The target was a MoaD/ThiS family protein from Verrucomicrobiales.

Target sequence: MVLKIILFSVLQDVAGEQQIEMEVPMCGCNVEELLQFLYGKWAELEKWDSVIRIAVEHDYVDRTFKLRDGHVVALMPPMQGG

Starting antibody Fv, numbered sequentially along each chain: VH: EVQLQESGPSLVKPSQTLSLTCSVTGDSDTSYRWSWIRKFPGNKLEYMGYIVGNGGTKYHPSLKSRISITRDTSKNQYYLQLNSVTTEDTATYYCARYVDGYWGQGTSVTVSS VL: DIVLTQSPATLSVTPGDSVSLSCRASQSISFLFHWYQQKSHESPRLLIKYLSESLSGIPSRFSGSGSGTDFTLSINSVETEDFGMYFCQQESGYPYTFGGGTKLEIK

Structure prediction before any mutation:
């Protein structure tokens, strides 16, 4: 399964990239499992775990949302001042 | 050549607080997840919790009320504190760096009167 | 909690045999699954992460596979240095859990 990960704002600085294409070993992993994998690659990203917002194909989703091949996943930190 | 070493008391009385230190040499990179794991008599392993580079923590739900994992980045040290221990906390305690497989050698702790 | 059941509890083999160690999960889990080795008087050593990714320095005779609830560590042509305990671990659900272990011993 191949996903496109888009990182916003300070999350780009942690990863050093704005966009990442990523192959995940199995189909149907959910957003929580993806986040745990990403934290293994960028441990400082986990700092935002309690406040990070996730969108898939332009819609906000919860962590139980099941991912499919070709999904575009956006990770957004909380924004100060709106 | 990253090395982790646990230190602390080998004997603690029931109801006291167990305090352990993990000293890290060979790397001071804070981007890693630093974990505490314990091995009970009978070879049962329990993942106790971890601390990440910016101080965030996650704890095993059954320990959440009495565990604390902290760090001192100036000393490159990570700490485990477990309050109100009982004999069931007797175990070998390990610190480890996730997910590259660096583990300390472990420290044996007995909780006994 | 996700229970990991390892079988067999003890596996007695002659060096040169090929073996498979089983780990079964009580519910379906993701690729957040790892294998550890622990020899007598040593710390656990991570062998395989994320189902099948070998760590640097791990002999090629070790391989991991599986999906869903059934996972396998394979050792092709066991060497004398391989005897010890093997543990599986999952990080797909809280709390993170380990299997009860399989002891690999000389026959």
């Amino acid at each position: 399964m191949v996903l496109k990960i888009i990182l916003f704002s300070v999350l780009q600085d942690v990863a050093g990239e704005q966009q990442i294409e990523m192959e995940v070993p199995m189909c149907g992993c959910n957003v929580e499992e993806l986040l745990q994998f990403l934290y293994g690659k960028w441990a400082e990203l986990e700092k935002w775990d309690s406040v990070i917002r996730i969108a898939v194909e332009h819609d906000y989703v919860d962590r139980t949302f099941k991912l499919r091949d070709g999904h575009v996943v956006a990770l957004m930190p909380p924004m100060q001042g709106g | 050549e990253v090395q982790l070493q646990e230190s602390g008391p080998s004997l603690v009385k029931p109801s006291q607080t167990l305090s352990l230190t993990c000293s890290v040499t060979g790397d001071s990179d804070t981007s890693y997840r630093w974990s505490w794991i314990r091995k009970f008599p009978g070879n049962k392993l329990e993942y106790m919790g971890y601390i990440v580079g910016n101080g965030g923590t996650k704890y095993h739900p059954s320990l959440k009320s009495r565990i604390s994992i902290t760090r001192d980045t100036s000393k490159n040290q990570y700490y485990l504190q477990l309050n109100s221990v009982t004999t069931e906390d007797t175990a070998t305690y390990y610190c480890a760096r996730y997910v590259d497989g660096y583990w300390g050698q472990g420290t044996s702790v007995t909780v006994s009167s | 909690d996700i229970v990991l059941t390892q079988s067999p509890a003890t596996l007695s083999v002659t060096p040169g045999d090929s073996v498979s160690l089983s780990c079964r999960a009580s519910q379906s889990i993701s690729f957040l699954f790892h294998w550890y080795q622990q020899k007598s008087h040593e710390s656990p050593r991570l062998l395989i992460k994320y189902l099948s990714e070998s760590l640097s320095g791990i002999p090629s005779r070790f391989s991991g596979s599986g999906s869903g609830t059934d996972f396998t560590l394979s050792i092709n042509s066991v060497e004398t240095e391989d005897f010890g305990m093997y543990f599986c671990q999952q990080e797909s659900g809280y709390p993170y859990t380990f299997g009860g272990g399989t002891k690999l011993e000389i026959k």

All structures and outcomes described here were computed from models of the binding interface, and none was measured.

The first trial changed heavy-chain Val52 to Pro and heavy-chain Val99 to Gly. Val52, in CDR-H2, lay against target Glu46, while Val99, in CDR-H3, only grazed target Gly40. Predicted affinity was about the same, so the starting design was retained. Both new residues kept those contacts, and heavy-chain Asp29 came close to the like charge of target Glu44. Proline, compact and nonpolar like valine, probably offered Glu46 a similar surface.

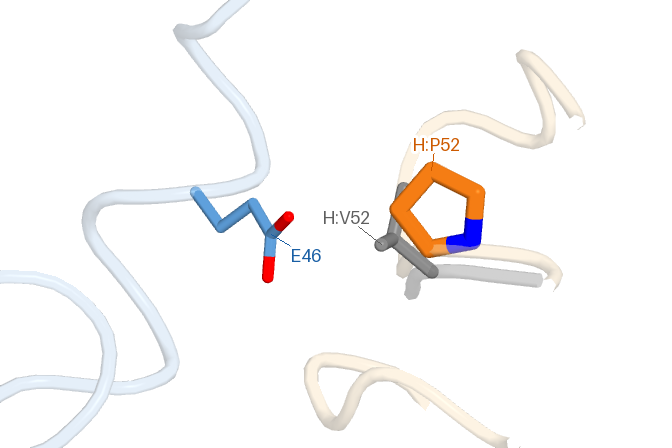
Heavy-chain Val52 to Pro beside target Glu46, with the old binder laid onto the new pose; in close-ups the old side chain is gray, the new one orange and target residues blue. Each close-up shows one of several predicted models, with close polar atoms joined by dashes; only those that persist from model to model count as bonds in the text.

The second trial changed heavy-chain Val52 to Ser and light-chain Tyr94 to Leu. Val52 rested on target Glu46, and Tyr94, in CDR-L3, had no consistent target contact. The modelled interface deteriorated, and both edits were dropped. The antibody could no longer be placed reliably on the target. Small, polar serine may have lacked the surface that valine and proline supplied, although the loss of Tyr94 could also have been responsible.

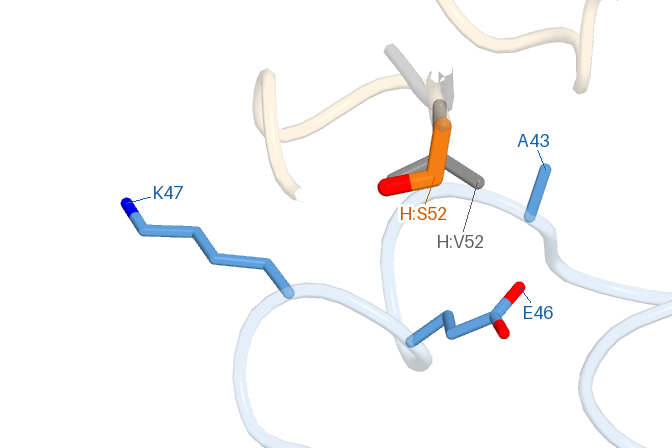
Heavy-chain Val52 to Ser, laid onto the earlier pose, with target Ala43, Glu46 and Lys47.

The third trial made a single edit, light-chain Ser52 to Val, at a CDR-L2 position that did not steadily touch the target. Predicted affinity hardly moved, and the edit was not kept. Valine found no lasting partner either, which probably explained the lack of effect in this design.

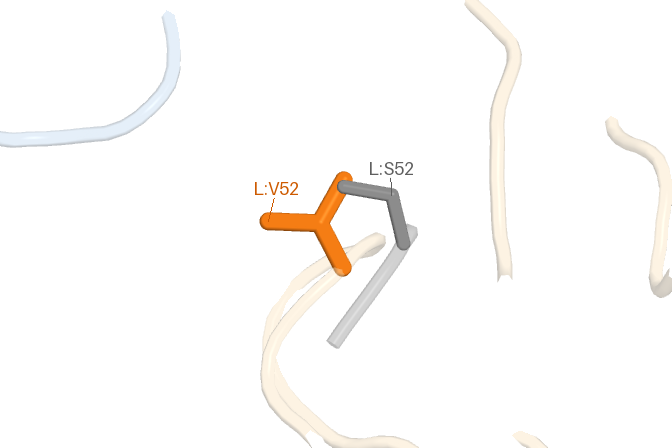
Light-chain Ser52 to Val, with no target residue close enough to be drawn.

The fourth trial combined heavy-chain Tyr98 to Asp with light-chain Phe31 to Leu and Leu32 to Pro. Tyr98, in CDR-H3, brushed target Gly40. In CDR-L1, Phe31 nestled among target Val24, Pro25, Met26, Cys29 and Phe37, and Leu32 met target Glu33 and Gln36. Predicted affinity was lower, and the variant was set aside. No dependable binding arrangement emerged. Leucine may have covered the hydrophobic patch less fully than an aromatic ring, proline may have distorted the loop, and aspartate added negative charge near an acidic surface, but these effects could not be separated.

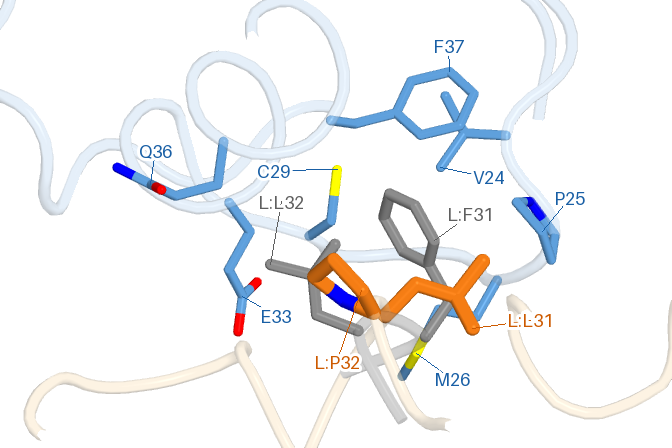
Light-chain Phe31 to Leu and Leu32 to Pro, laid onto the earlier pose, with target residues including Pro25, Glu33 and Phe37.

In the fifth trial, the edits were heavy-chain Asn54 to Leu and light-chain Tyr94 to Trp. Asn54, in CDR-H2, leaned on target Lys47, whereas Tyr94 had no regular partner on the target. The modelled interface deteriorated, so neither edit was carried forward. The antibody's position was too uncertain to assign new contacts. Leucine may have suited the charged surroundings poorly, or the bulkier tryptophan may have disturbed neighbouring loops.

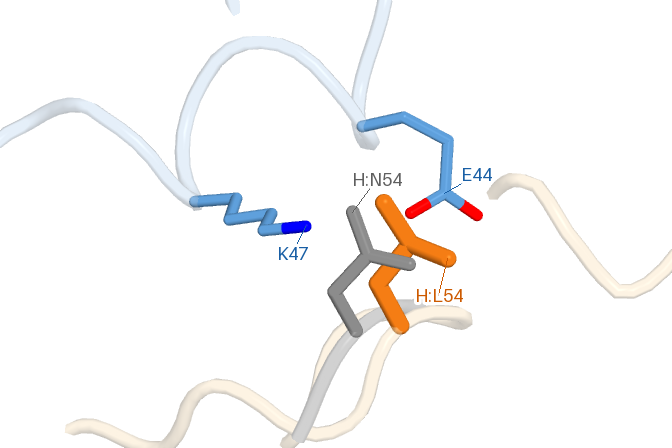
Heavy-chain Asn54 to Leu near target Glu44 and Lys47.

The sixth trial changed heavy-chain Tyr32 to Asp, heavy-chain Tyr98 to Phe and light-chain Tyr50 to Phe. Tyr32, in CDR-H1, lightly touched target Ala43, Tyr98 skimmed target Gly40, and Tyr50, in CDR-L2, sat against target Phe37. The result was lower predicted affinity, leaving the starting antibody as the best design so far. The prediction gave no trustworthy placement. Replacing a ring with a carboxylate near target Glu44 and Glu46 was a plausible cause, though the hydroxyls removed by the other edits may also have mattered.

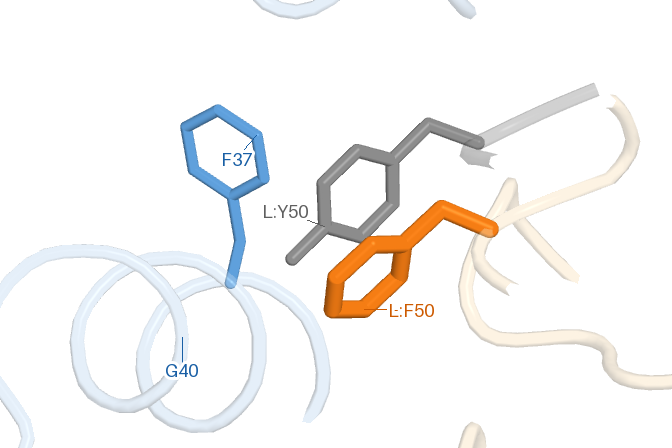
Light-chain Tyr50 to Phe near target Phe37 and Gly40.

The seventh trial brought together heavy-chain Trp34 to Tyr, heavy-chain Val99 to Gly and light-chain Tyr50 to Trp. Trp34, in CDR-H1, made no stable target contact, Val99 grazed target Gly40, and Tyr50 met target Phe37. The modelled interface improved, and this became the best design so far. Trp50 reached across target Phe37, Gly40 and Lys41. Heavy-chain Tyr98 gained a hydrogen bond to the backbone of target Gln36 and contact with target Tyr39, while heavy-chain Ser31 settled against target Ala43. The larger indole ring may have filled the interface better, and glycine may have let CDR-H3 adjust, but no single edit could be credited.

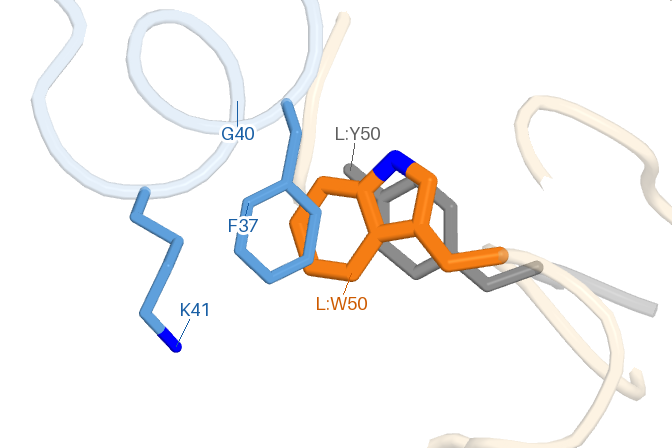
Light-chain Tyr50 to Trp with target Phe37, Gly40 and Lys41.

On that design, the eighth trial made heavy-chain Val52 to Pro, heavy-chain Gly56 to Asn and light-chain Ser52 to Val. Heavy-chain Val52 lay against target Glu46; neither Gly56, also in CDR-H2, nor the serine consistently reached the target. Predicted affinity was higher, and all three edits were kept. Proline preserved the Glu46 contact, Asn56 had no steady partner, and light-chain Val52 now met target Pro25. Heavy-chain Asn54 also hydrogen-bonded to the backbone of target Glu46, and light-chain Glu53 formed a salt bridge with target Lys41. Both position 52 edits had appeared in neutral trials, so the gain may have depended on Asn56 or on the combination with other changes.

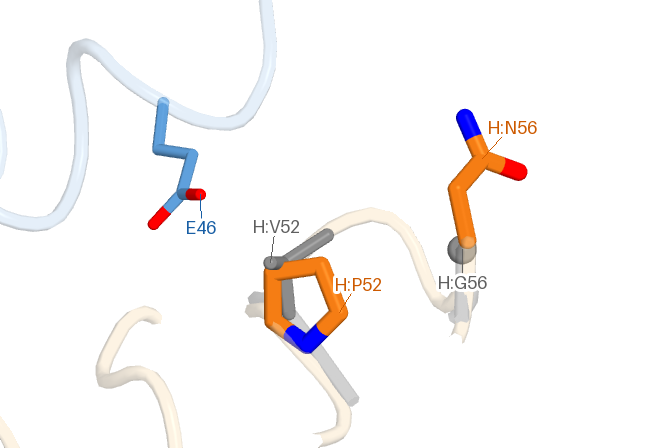
Heavy-chain Val52 to Pro and Gly56 to Asn, with target Glu46.

The ninth trial changed light-chain Ser54 to Arg and light-chain Ser92 to Thr. Ser54, in CDR-L2, had no persistent target contact, while Ser92, in CDR-L3, hydrogen-bonded to target Glu33. The modelled interface improved, and the pair was carried forward. Yet Arg54 found no steady partner, and Thr92 merely brushed Glu33 without the hydrogen bond. The contacts did not explain the gain, although extra positive charge might have complemented the acidic target from a distance.

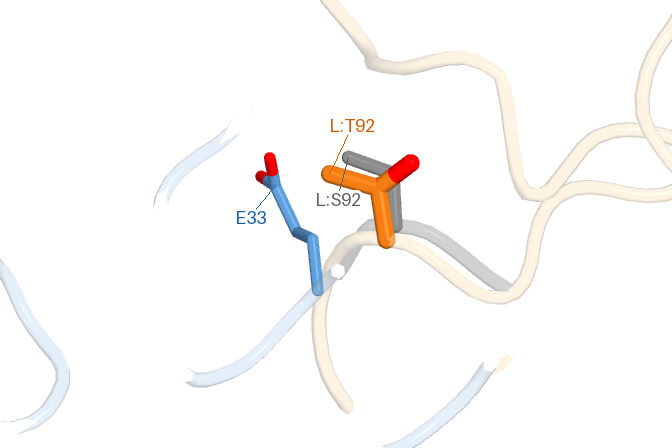
Light-chain Ser92 to Thr beside target Glu33.

The tenth trial tested light-chain Glu91 to Leu alone, at a CDR-L3 position without stable target contact. Predicted affinity was higher, making this the best design so far. Leucine did not engage the target either, and light-chain Trp50 lost its contacts with target Gly40 and Lys41. The benefit belonged to this edit, but the contacts gave no reason for it. Removing a negative charge may have eased repulsion from the target, or leucine may have supported the loops better.

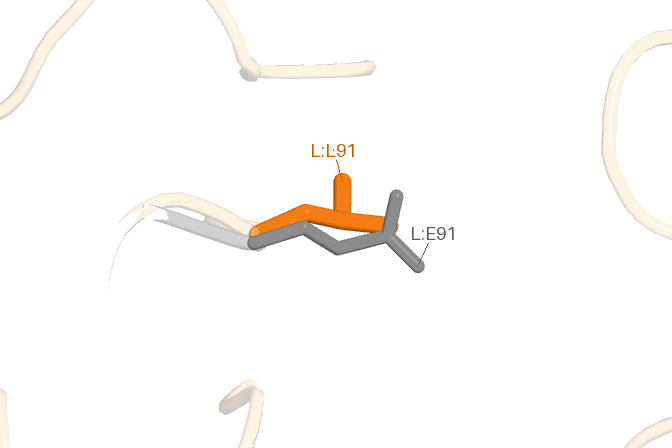
Light-chain Glu91 to Leu, with no target residue near enough to be shown.

The eleventh trial combined heavy-chain Ser31 to Ala, heavy-chain Tyr98 to Glu and light-chain Leu51 to Ile. Ser31, in CDR-H1, touched target Ala43, Glu44 and Lys47. Tyr98 hydrogen-bonded to the backbone of target Gln36 and lay over target Tyr39 and Gly40, and Leu51, in CDR-L2, just reached target Met26. The modelled interface deteriorated sharply, and the edits were discarded. With no reliable placement, the cause could only be inferred. Glutamate was the likeliest culprit, since it removed a well-seated ring and brought negative charge toward an acidic helix.

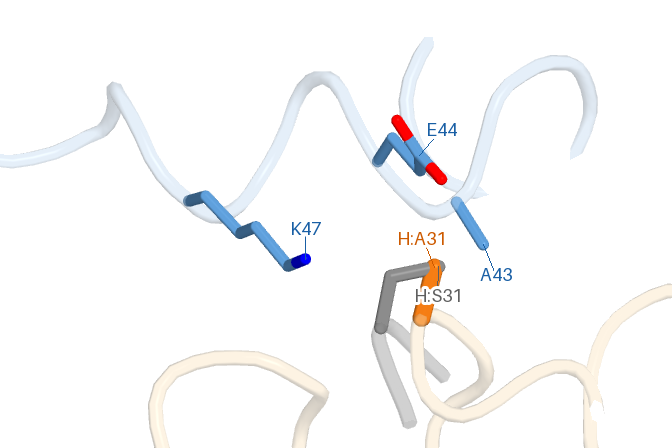
Heavy-chain Ser31 to Ala with target Ala43, Glu44 and Lys47.

The twelfth trial changed light-chain Phe31 to Val and light-chain Leu32 to Phe. Phe31 covered target Val24, Pro25, Cys29 and Phe37, and Leu32 fitted against target Glu33, Gln36 and Phe37. Predicted affinity was far lower, and the best design so far stood. The model offered no convincing bound arrangement. Both positions remained hydrophobic, which suggested that shape mattered: valine may have been too short for the patch, and phenylalanine too bulky against the helix.

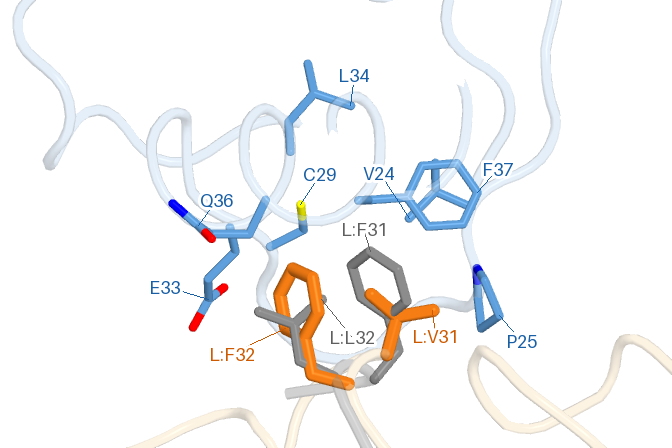
Light-chain Phe31 to Val and Leu32 to Phe, with target residues including Val24, Pro25, Gln36 and Phe37.

The thirteenth trial changed only heavy-chain Ser31 to Val, where serine adjoined target Ala43, Glu44 and Lys47. Predicted affinity was essentially unchanged, so serine stayed. Valine retained only the Lys47 contact, and heavy-chain Asn54 lost its hydrogen bond to the backbone of target Glu46. Meanwhile, heavy-chain Thr30 came against target Glu44 and hydrogen-bonded to it. The gains and losses apparently balanced.

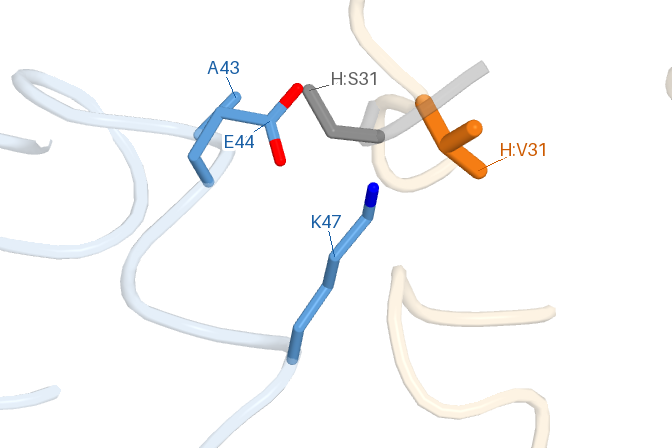
Heavy-chain Ser31 to Val with target Ala43, Glu44 and Lys47.

The fourteenth trial restored three starting residues through heavy-chain Tyr34 to Trp, light-chain Trp50 to Tyr and light-chain Val52 to Ser. Tyr34 had no regular target contact, Trp50 rested on target Phe37, and Val52 on target Pro25. The modelled interface deteriorated greatly, and the reversions were rejected. Tyr50 still met Phe37, but Ser52 lost Pro25, and Trp34 had no steady target contact. A smaller nonpolar surface on CDR-L2 probably contributed, although an indirect effect of heavy-chain position 34 remained possible.

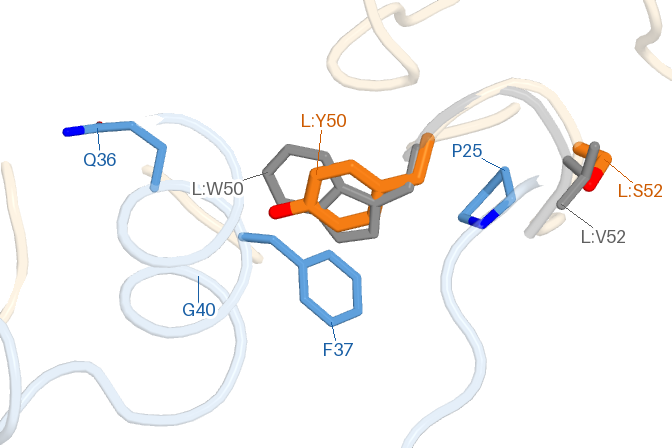
Light-chain Trp50 to Tyr and Val52 to Ser, with target Pro25, Gln36, Phe37 and Gly40.

The fifteenth trial made light-chain Phe31 to Gly and light-chain Leu32 to His. Phe31 occupied the patch of target Val24, Pro25, Cys29 and Phe37, with Leu32 against target Glu33, Gln36 and Phe37. Predicted affinity came out much lower, and neither edit was kept. Gly31 only grazed target Met26, and His32 retained just Gln36. Light-chain Ser30 gained a hydrogen bond to target Glu33, and light-chain Trp50 reached target Met26 and Gln36, but these additions apparently could not replace the lost hydrophobic contact.

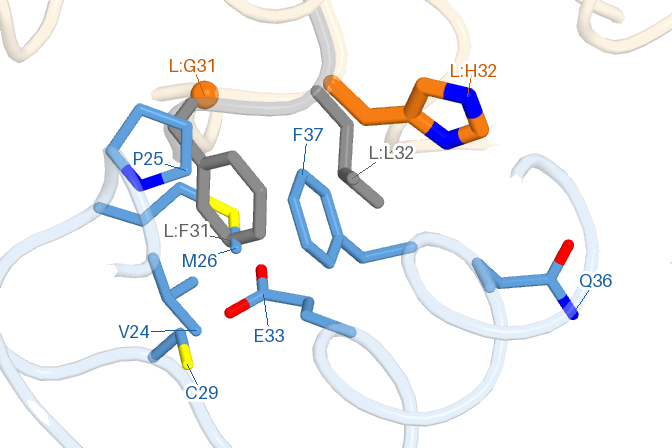
Light-chain Phe31 to Gly and Leu32 to His, with target residues including Met26, Glu33, Gln36 and Phe37.

The best design overall came from the tenth trial, with a predicted affinity far higher than the start and a confidently modelled interface. Its heavy-chain edits were Trp34 to Tyr, Val52 to Pro, Gly56 to Asn and Val99 to Gly. Its light-chain edits were Tyr50 to Trp, Ser52 to Val, Ser54 to Arg, Glu91 to Leu and Ser92 to Thr.

Final sequence: VH: EVQLQESGPSLVKPSQTLSLTCSVTGDSDTSYRYSWIRKFPGNKLEYMGYIPGNGNTKYHPSLKSRISITRDTSKNQYYLQLNSVTTEDTATYYCARYGDGYWGQGTSVTVSS VL: DIVLTQSPATLSVTPGDSVSLSCRASQSISFLFHWYQQKSHESPRLLIKWLVERLSGIPSRFSGSGSGTDFTLSINSVETEDFGMYFCQQLTGYPYTFGGGTKLEIK

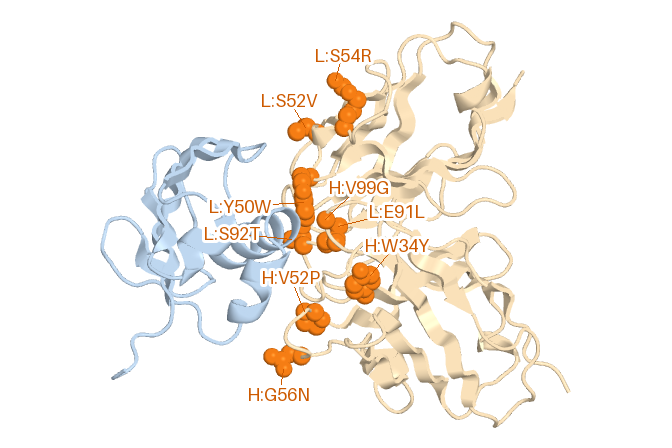
The whole final complex, with the target pale blue, the binder pale orange and side chains that differ from the start as orange spheres.

The predictions favored a binder that covered the target's hydrophobic patch around Pro25 and Phe37 with well-fitted light-chain side chains: aromatic Phe31 and Trp50, and aliphatic Leu32 and Val52. Along the target's helical stretch, they favored designs with heavy-chain Tyr98, whose ring lay on Tyr39 and Gly40, and heavy-chain Arg33, never edited, which hydrogen-bonded to Gln36 and paired with Glu46. Nearby, heavy-chain position 52 accepted valine or proline, position 31 accepted serine or valine, and polar Asn54 reached the target backbone. Outside the direct contacts, leucine was preferred to glutamate at light-chain position 91.

The predictions disfavored variants that shrank light-chain Phe31 while replacing Leu32, put acidic residues at heavy-chain position 32 or 98, or replaced light-chain Tyr94 alongside a CDR-H2 contact residue. Because those edits came in groups, the warnings applied more firmly to the combinations than to any one residue.